# Reading a nanobody interface on a PepSY domain

A lone tryptophan stands out in the binding site on our target, a PepSY domain-containing protein from Nitrobacteraceae. It sits on a set of strands rich in acidic side chains, and beside them runs a helix bearing an arginine. What should a nanobody offer such a surface? All the complexes we examine are modelled, and every binding outcome is a prediction drawn from them, not a measurement.

Here is the target: MKSLLLFVALVFALPSWASADTPGKDWMTAQQVTEKLRSLGYTEVRELEADDGHWEADVVKDGRIFEVHVDPHSGALTKNEPKH

Here is the starting nanobody: QVQLVESGGGVVQPGRSLRLSCAASGSIGRVIMGGWYRQAPGKQRELVASIFVGDGTINYADSVKGRFTISRDNSKNTMYLQMNSLKPEDTAVYYCYALFAYINSDGREVFTDYWGQGTQVTVSS

A model of the two together, with the target as the first chain:
Amino acid sequence: MKSLLLFVALVFALPSWASADTPGKDWMTAQQVTEKLRSLGYTEVRELEADDGHWEADVVKDGRIFEVHVDPHSGALTKNEPKH
Amino acid sequence: QVQLVESGGGVVQPGRSLRLSCAASGSIGRVIMGGWYRQAPGKQRELVASIFVGDGTINYADSVKGRFTISRDNSKNTMYLQMNSLKPEDTAVYYCYALFAYINSDGREVFTDYWGQGTQVTVSS
Repeated sequence: MKSLLLFVALVFALPSWASADTPGKDWMTAQQVTEKLRSLGYTEVRELEADDGHWEADVVKDGRIFEVHVDPHSGALTKNEPKH
Repeated sequence: QVQLVESGGGVVQPGRSLRLSCAASGSIGRVIMGGWYRQAPGKQRELVASIFVGDGTINYADSVKGRFTISRDNSKNTMYLQMNSLKPEDTAVYYCYALFAYINSDGREVFTDYWGQGTQVTVSS
């Protein structure tokens, strides 16, 4: 038997704060990430964004472009690969 | 693209003042932070002063506190550094810096920084 209680209340109860593409409140800020990347020798930060639970950007070092992923809590680079 | 252009550098005697300007043009996004950095020969580029637009927080390096003042004129997309009581140790290339936020095609916020080409400040006795 189907129920009148189907999903109406469950839909309204779902939190919206669990987006993987939005920076968390306890994440390093975009400025902090940019400063971290500069300390590692990257001279430009392009299109830094929160995506898939981390920071990601195209960055420049020694005239070459890299794609990086930055852990939002530690600031560690979890991906650092050349783009051509 | 954004272009940042510094002006106001030069050669001055110790104790004198200079005012640097940084004009932004192009596809300017929402300003997150503006700042002045400097690099002396043989040294790493260091923060001199910064201003965060959101909460209005201003930071200065200890070596310039009380002598330098950062400010903005939003109507002209221009940032300033008033440098008073200049010392030989202030000799450097000064760079303006800005971090902007943009909304991409997916409606998500992205951040991109820009640097000026630098202006020389020389304080010599």

Numbering is sequential along each chain, with no antibody scheme. The nanobody's CDR3 loop pairs, backbone to backbone, with the target strand from Val45 to Leu48, while its Tyr37, Tyr97 and Trp115 gather around Arg38 of the target helix. All mutations are in the nanobody. Each mutant is made from the baseline, the best design so far, and compared with it.

## The paired strand and the helix beside it

Nanobody Tyr97 hydrogen-bonds to target Arg38, and Arg108 forms salt bridges with target Asp21, Glu49 and Asp51. Phe111 rests against target Ala30, Leu48 and Trp55, while Asp113 bonds to the backbone of target Val45. Is a mutant with Tyr97 to Phe, Arg108 to Ala, Phe111 to Leu and Asp113 to Gly predicted to bind better, worse or the same?

Far worse, and it has no reliable pose. A hydroxyl, two charges and an aromatic ring vanish together, so we cannot apportion the blame.

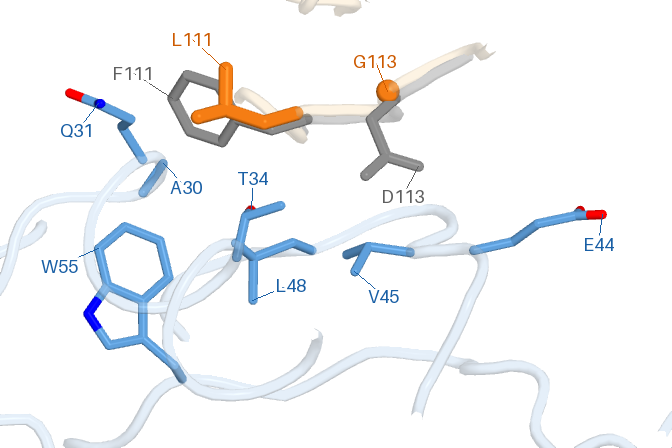
Phe111 to Leu and Asp113 to Gly are overlaid on the baseline pose near target Ala30, Val45, Leu48 and Trp55, with old side chains gray, new ones orange and target residues blue. Throughout, dashed lines are the polar contacts of just the one model drawn; the text follows the consensus of the predictions, so the two can differ.

In CDR2, Phe52 leans on Gln31 of the target helix. Might Phe52 to Asp be expected to bind more poorly?

No, it is predicted to bind better, and it becomes the baseline. Asp52 only grazes target Gln31, so the contacts do not explain the gain. Perhaps a small polar group suits this polar neighbour better than a phenyl ring does.

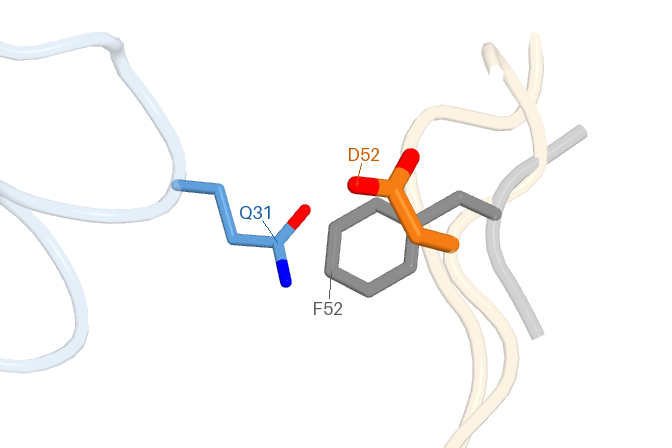
Phe52 to Asp appears beside target Gln31.

Back in CDR3, Leu99 also touches target Gln31, while Thr112 and Asp113 hydrogen-bond to the target backbone at Glu47 and Val45, respectively. Do Leu99 to Phe, Thr112 to Glu and Asp113 to Met together reduce predicted binding?

Yes, sharply, and no dependable complex emerges. Short polar side chains are well suited to bonding with a neighbouring backbone, and these longer replacements may be unable to do so.

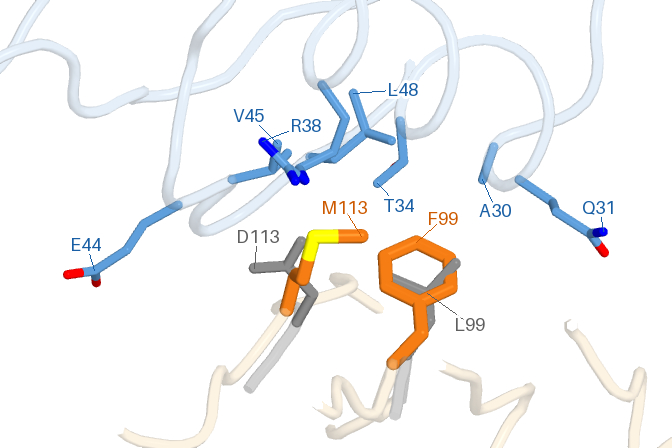
Asp113 to Met and Leu99 to Phe are shown with target Gln31, Thr34, Arg38 and Val45.

Nanobody Gly107 makes no lasting contact, Glu109 just brushes target Leu48 and Glu49, and Asp113 holds target Val45. How should Gly107 to Thr, Glu109 to Asp and Asp113 to Tyr compare with the baseline?

The prediction is much worse, with the placement uncertain. A bulky ring at 113 could disturb the strand pairing, although losing a flexible glycine could also strain the loop.

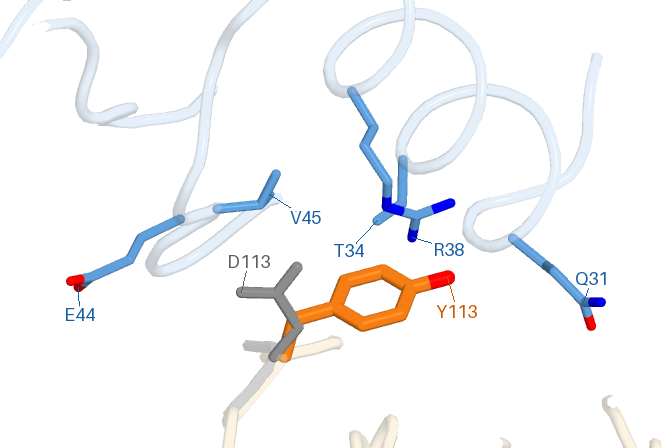
Asp113 to Tyr is laid onto the baseline pose near target Thr34, Arg38, Glu44 and Val45.

## Around the target's tryptophan

Phe111 does two jobs: its ring meets target Ala30, Leu48 and Trp55, and its backbone pairs with target Glu47 and Leu48. Would you expect Phe111 to Tyr to bind more poorly?

No, predicted binding is similar, and the baseline keeps Phe. Tyrosine makes the same contacts, which suggests that the ring does the work on this hydrophobic patch and the hydroxyl is simply tolerated.

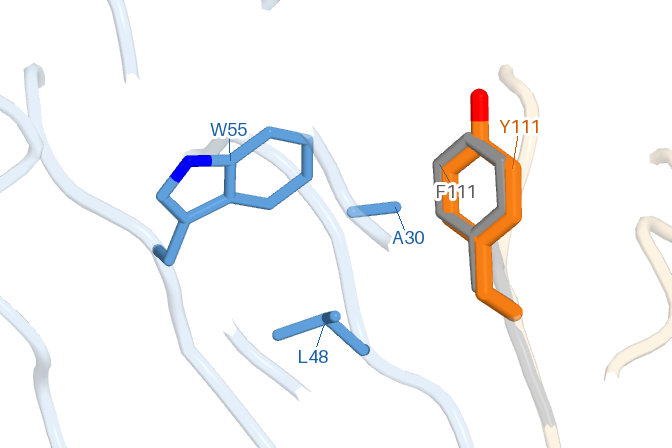
Phe111 to Tyr is shown with target Ala30, Leu48 and Trp55.

Consider that ring together with Leu99, against target Gln31, and Asp113, against target Val45. Does combining Leu99 to Asn, Phe111 to Met and Asp113 to Lys reduce modelled binding?

Yes, greatly, leaving no pose we can trust. Methionine is hydrophobic but lacks a flat face, and lysine brings positive charge near target Arg38. Either might contribute, as might the loss of the leucine.

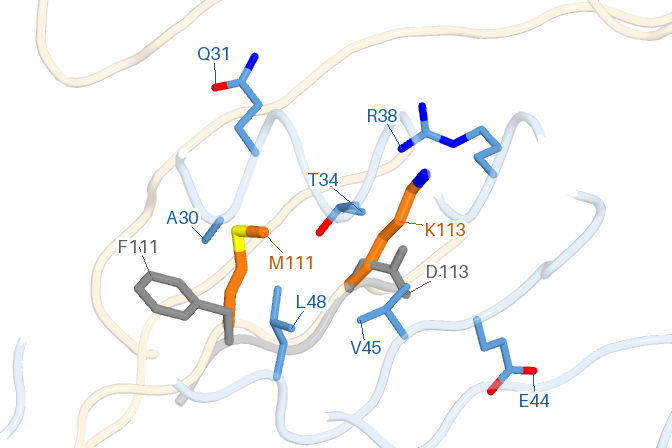
Phe111 to Met and Asp113 to Lys are overlaid on the baseline pose near target Ala30, Arg38, Val45 and Leu48.

Now take Tyr97 to Phe, Glu109 to Gly, Phe111 to Leu and Asp113 to Glu. On the target, the old residues respectively bond to Arg38, skim Leu48 and Glu49, cover the Trp55 patch and hold Val45. Is the prediction better, worse or unchanged?

Much worse, with no convincing arrangement of the two chains. Keeping a negative charge at 113 and hydrophobic groups at 97 and 111 is apparently not enough in this combination.

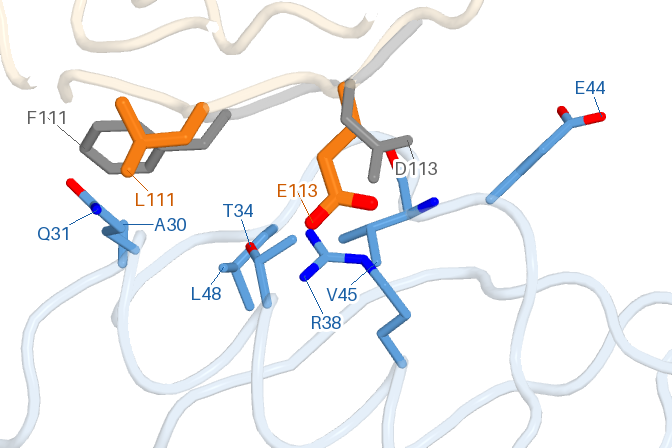
Phe111 to Leu and Asp113 to Glu are placed on the baseline pose beside target Ala30, Thr34, Val45 and Leu48.

## The helix face

Nanobody Tyr97 both lies against target Arg38 and hydrogen-bonds to it. Might Tyr97 to Asp, which offers the arginine an opposite charge, be expected to bind more poorly?

Yes, poorer binding is expected. Yet Asp97 and Asp113 both gain salt bridges to target Arg38, and nanobody Met33 picks up contacts with target Thr34 and Glu35. The likely lesson is that ion pairs, which pay a price for shedding water, need not make up for a ring lying along an arginine.

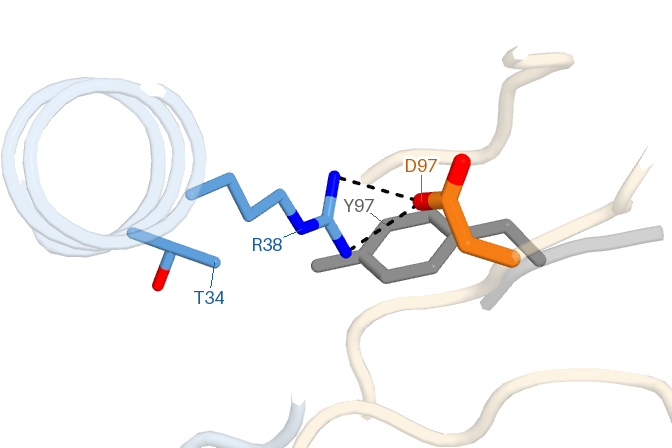
Tyr97 to Asp appears with target Thr34 and Arg38.

Nanobody Ile32, in CDR1, and Asp52 scarcely reach target Gln31, whereas Tyr97 meets target Arg38 and Phe111 covers the hydrophobic patch. Do Ile32 to Val, Asp52 to Ala, Tyr97 to Ile and Phe111 to Glu lower computed binding?

Yes, by a wide margin, and the pose is unresolved. Two aromatic rings are gone, and a carboxylate is probably unwelcome on a nonpolar patch bordered by acids.

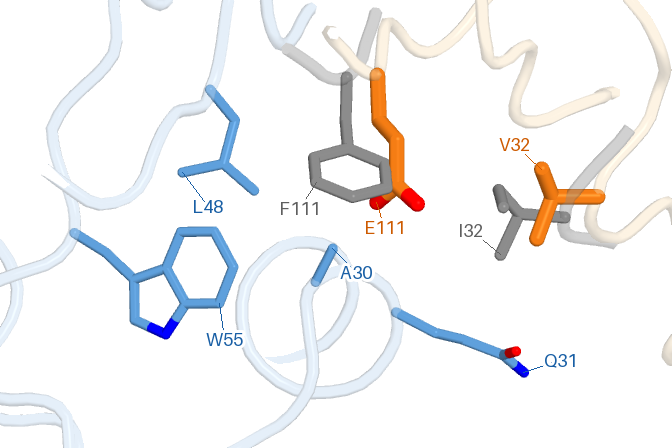
Phe111 to Glu and Ile32 to Val are overlaid on the baseline pose near target Ala30, Gln31, Leu48 and Trp55.

## Along the strand edge

Follow CDR3 across the target: Leu99 touches the helix at Gln31, Glu109 skims the strand, and Phe111 and Asp113 pair with it. Where would you place Leu99 to Tyr, Glu109 to Lys, Phe111 to Thr and Asp113 to Tyr: above, below or level with the baseline?

Predicted binding falls far below it, with no credible complex. Lysine might suit an acidic surface, but any such benefit seems outweighed, plausibly by too little side chain at 111 and too much at 113.

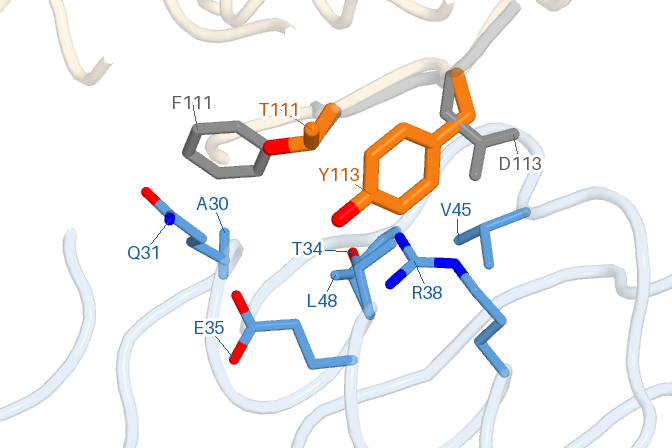
Phe111 to Thr and Asp113 to Tyr are laid onto the baseline pose near target Ala30, Thr34, Arg38, Val45 and Leu48.

Might Ile32 to Phe, Asp52 to Glu, Gly107 to Val and Asp113 to Asn be expected to weaken binding? Ile32 and Asp52 lightly touch target Gln31, Gly107 has no regular partner, and Asp113 bonds to target Val45.

Yes, much weaker binding is expected, and the model settles on no firm pose. Asparagine keeps aspartate's size but swaps an acceptor oxygen for a donor group. That could matter against a backbone, though the other mutations cloud the inference.

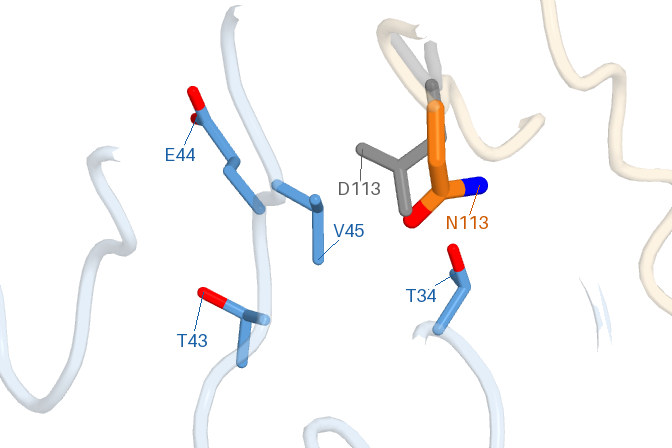
Asp113 to Asn is shown with target Thr34, Thr43, Glu44 and Val45.

In this baseline, Arg108 forms salt bridges with target Asp21 and Asp51, Phe111 covers the hydrophobic patch, and Thr112 bonds to the backbone of target Glu47. Do Arg108 to His, Phe111 to Leu and Thr112 to Arg reduce predicted binding?

Yes, severely, and here we can inspect the contacts. His108 loses the salt bridges and meets target Ala18 and Ser19 instead. Leu111 keeps the backbone pairing but nestles only against target Leu48. Arg112 presses on the like-charged target Arg46, and nanobody Leu99 leaves target Gln31. Each change plausibly adds to the loss.

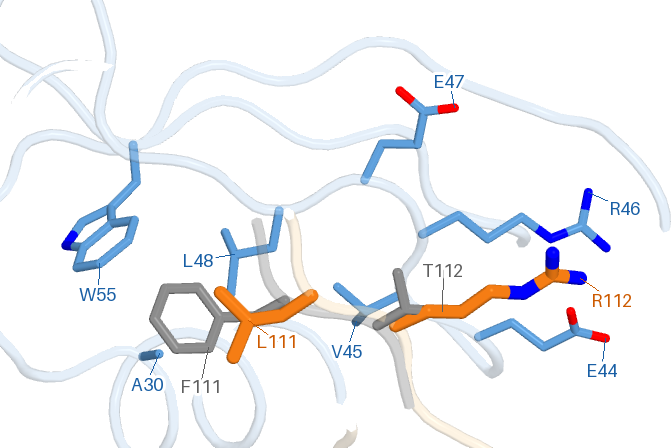
Phe111 to Leu and Thr112 to Arg appear with target Ala30, Arg46, Glu47, Leu48 and Trp55.

## The rim and the contacts beside it

Met33 in CDR1 touches target Gln31, Tyr102 in CDR3 has no consistent contact, and Thr112 bonds to the backbone of target Glu47. Is a mutant with Met33 to Asn, Tyr102 to Phe and Thr112 to Ser predicted to be better, worse or the same?

Better, and all three mutations enter the baseline. Asn33 still touches target Gln31, Ser112 keeps the bond to the backbone, and Phe102 remains without a steady partner. Nanobody Asp52 now hydrogen-bonds to target Gln31. A more polar setting for that glutamine may help, but no single mutation can claim the credit.

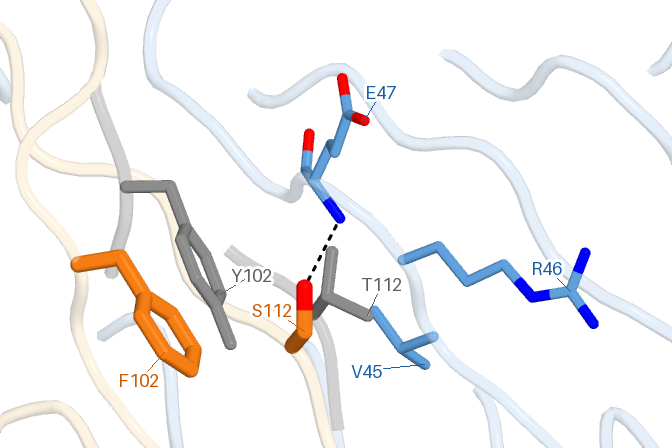
Thr112 to Ser and Tyr102 to Phe are shown with target Val45, Arg46 and Glu47.

Nanobody Gly34, Gly54 and Asp106, one in each CDR, make no sustained contact with the target, while Phe111 lies on its hydrophobic patch. Might Gly34 to Ile, Gly54 to Ala, Asp106 to Arg and Phe111 to Tyr be expected to bind more poorly?

No, stronger binding is predicted, and this mutant becomes the baseline. Tyr111 repeats the phenylalanine's contacts and the others gain none, so the contacts leave the improvement unexplained. Since Phe111 to Tyr alone makes little difference, we might suspect indirect effects: replacing glycines could steady the nanobody, and added positive charge could complement the acidic target.

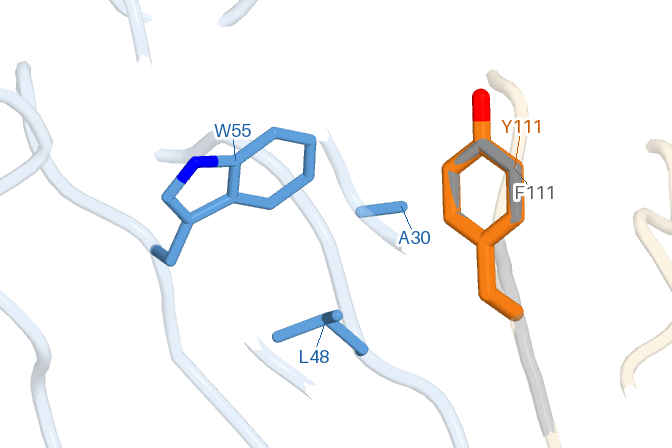
Phe111 to Tyr appears beside target Ala30, Leu48 and Trp55.

## From the helix arginine to the hydrophobic patch

Tyr97 still offers target Arg38 both a ring and a hydrogen bond. Does Tyr97 to Asn reduce modelled binding?

Yes, it does. Asn97 keeps a hydrogen bond to the arginine but no longer lies against it. Elsewhere, Arg108 gains contact with target Glu49, and Asp113 gains a salt bridge to target Arg38 while losing its snug fit against target Val45. As with aspartate at 97, a polar link alone seems a poor substitute for the ring.

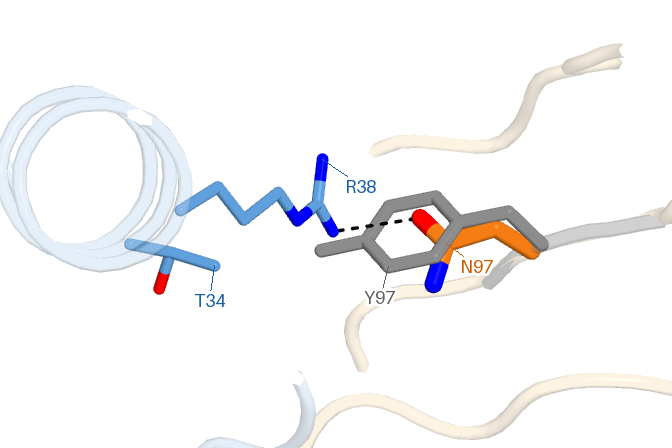
Tyr97 to Asn is shown with target Thr34 and Arg38.

Nanobody Ile32 grazes target Gln31, Tyr97 holds target Arg38, Leu99 now touches target Gln31 and Thr34, and Arg108 bridges target Asp21, Glu49 and Asp51. Should Ile32 to Glu, Tyr97 to Phe, Leu99 to Lys and Arg108 to Lys bind better, worse or about the same?

Far worse, by prediction, and the docking is unreliable. Lysine keeps the charge at 108 but lacks arginine's broad, branched end for engaging several carboxylates. The new charges by the helix and the missing hydroxyl are also suspects.

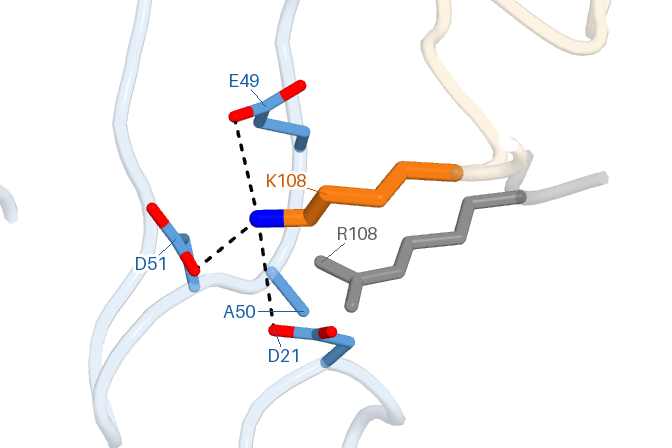
Arg108 to Lys appears with target Asp21, Glu49, Ala50 and Asp51.

Asp113 now fits among target Thr34, Glu44 and Val45, while Tyr97 and Leu99 line the target helix at Arg38, Thr34 and Gln31. Would you expect poorer binding from Tyr97 to Ile, Leu99 to Asn and Asp113 to Glu?

Yes, the predicted loss is large, with no trustworthy pose. The helix may lose close-fitting partners, and glutamate may be too long to reproduce aspartate's bond to the strand.

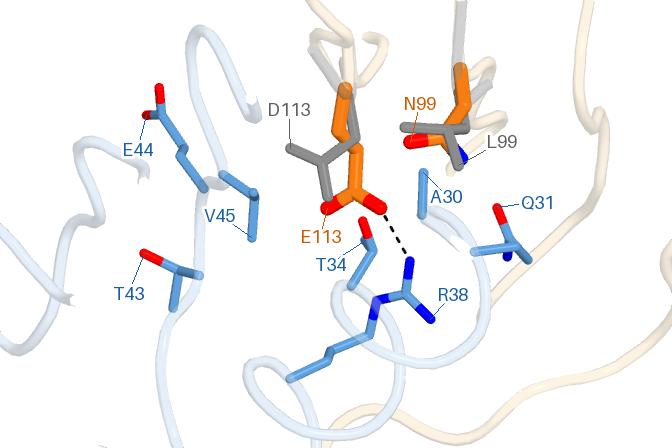
Asp113 to Glu and Leu99 to Asn are shown with target Gln31, Thr34, Arg38, Glu44 and Val45.

Tyr111 spans target Ala30, Leu48 and Trp55 while pairing with the strand. Does Tyr111 to Leu, on its own, reduce predicted binding?

Yes, greatly. The backbone bonds to target Glu47 and Leu48 survive, but the side chain fits only against target Ala30, and nanobody Arg108 no longer lies snugly on target Asp21. With the mutation isolated, we can infer that hydrophobicity is insufficient here: the patch seems to need an aromatic ring's breadth.

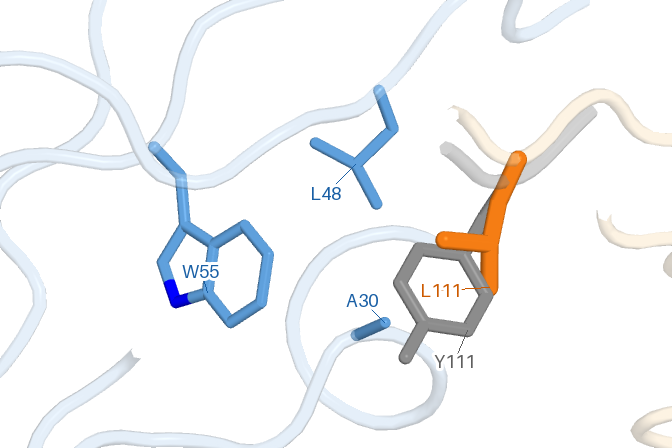
Tyr111 to Leu appears with target Ala30, Leu48 and Trp55.

## The whole interface

The best design carries Met33 to Asn, Gly34 to Ile, Phe52 to Asp, Gly54 to Ala, Tyr102 to Phe, Asp106 to Arg, Phe111 to Tyr and Thr112 to Ser. It is predicted to bind far better than the starting nanobody, and its interface is modelled with confidence.

Here is its sequence: QVQLVESGGGVVQPGRSLRLSCAASGSIGRVINIGWYRQAPGKQRELVASIDVADGTINYADSVKGRFTISRDNSKNTMYLQMNSLKPEDTAVYYCYALFAFINSRGREVYSDYWGQGTQVTVSS

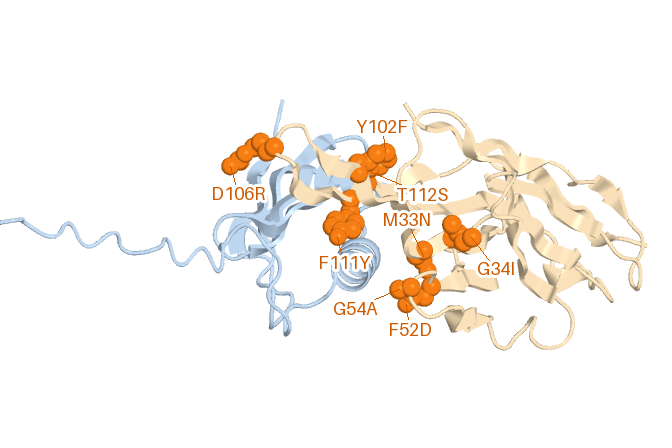
The whole complex shows the target in pale blue and the nanobody in pale orange, with side chains that differ from the start as orange spheres.

So what does this target want? The predictions favor a CDR3 that pairs with the target strand from Val45 to Leu48, with Phe or Tyr at 111 to cover target Ala30, Leu48 and Trp55, and Tyr at 97 against target Arg38. Single mutations support both aromatic choices. Framework Tyr37 and Trp115 add hydrogen bonds and Val110 lies along the strand, though none of these is tested.

The predictions also favor keeping Arg108 for the target's acidic cluster, Leu99 for its helix, and Ser or Thr at 112 and Asp at 113 for its backbone. This advice is less certain because these positions only change in company: every mutant lacking Asp113 fares far worse, but none isolates it. Near target Gln31, small polar residues are favored, Asp52 on its own evidence and Asn33 as part of a group.

What the predictions disfavor is trading the ring at 97 for a short polar group, replacing the ring at 111 with leucine, or rewriting several central CDR3 contacts at once. A positive charge facing target Arg46 is probably also best avoided. The predicted gains come from preserving the chemistry of that central stretch while adjusting the residues around it.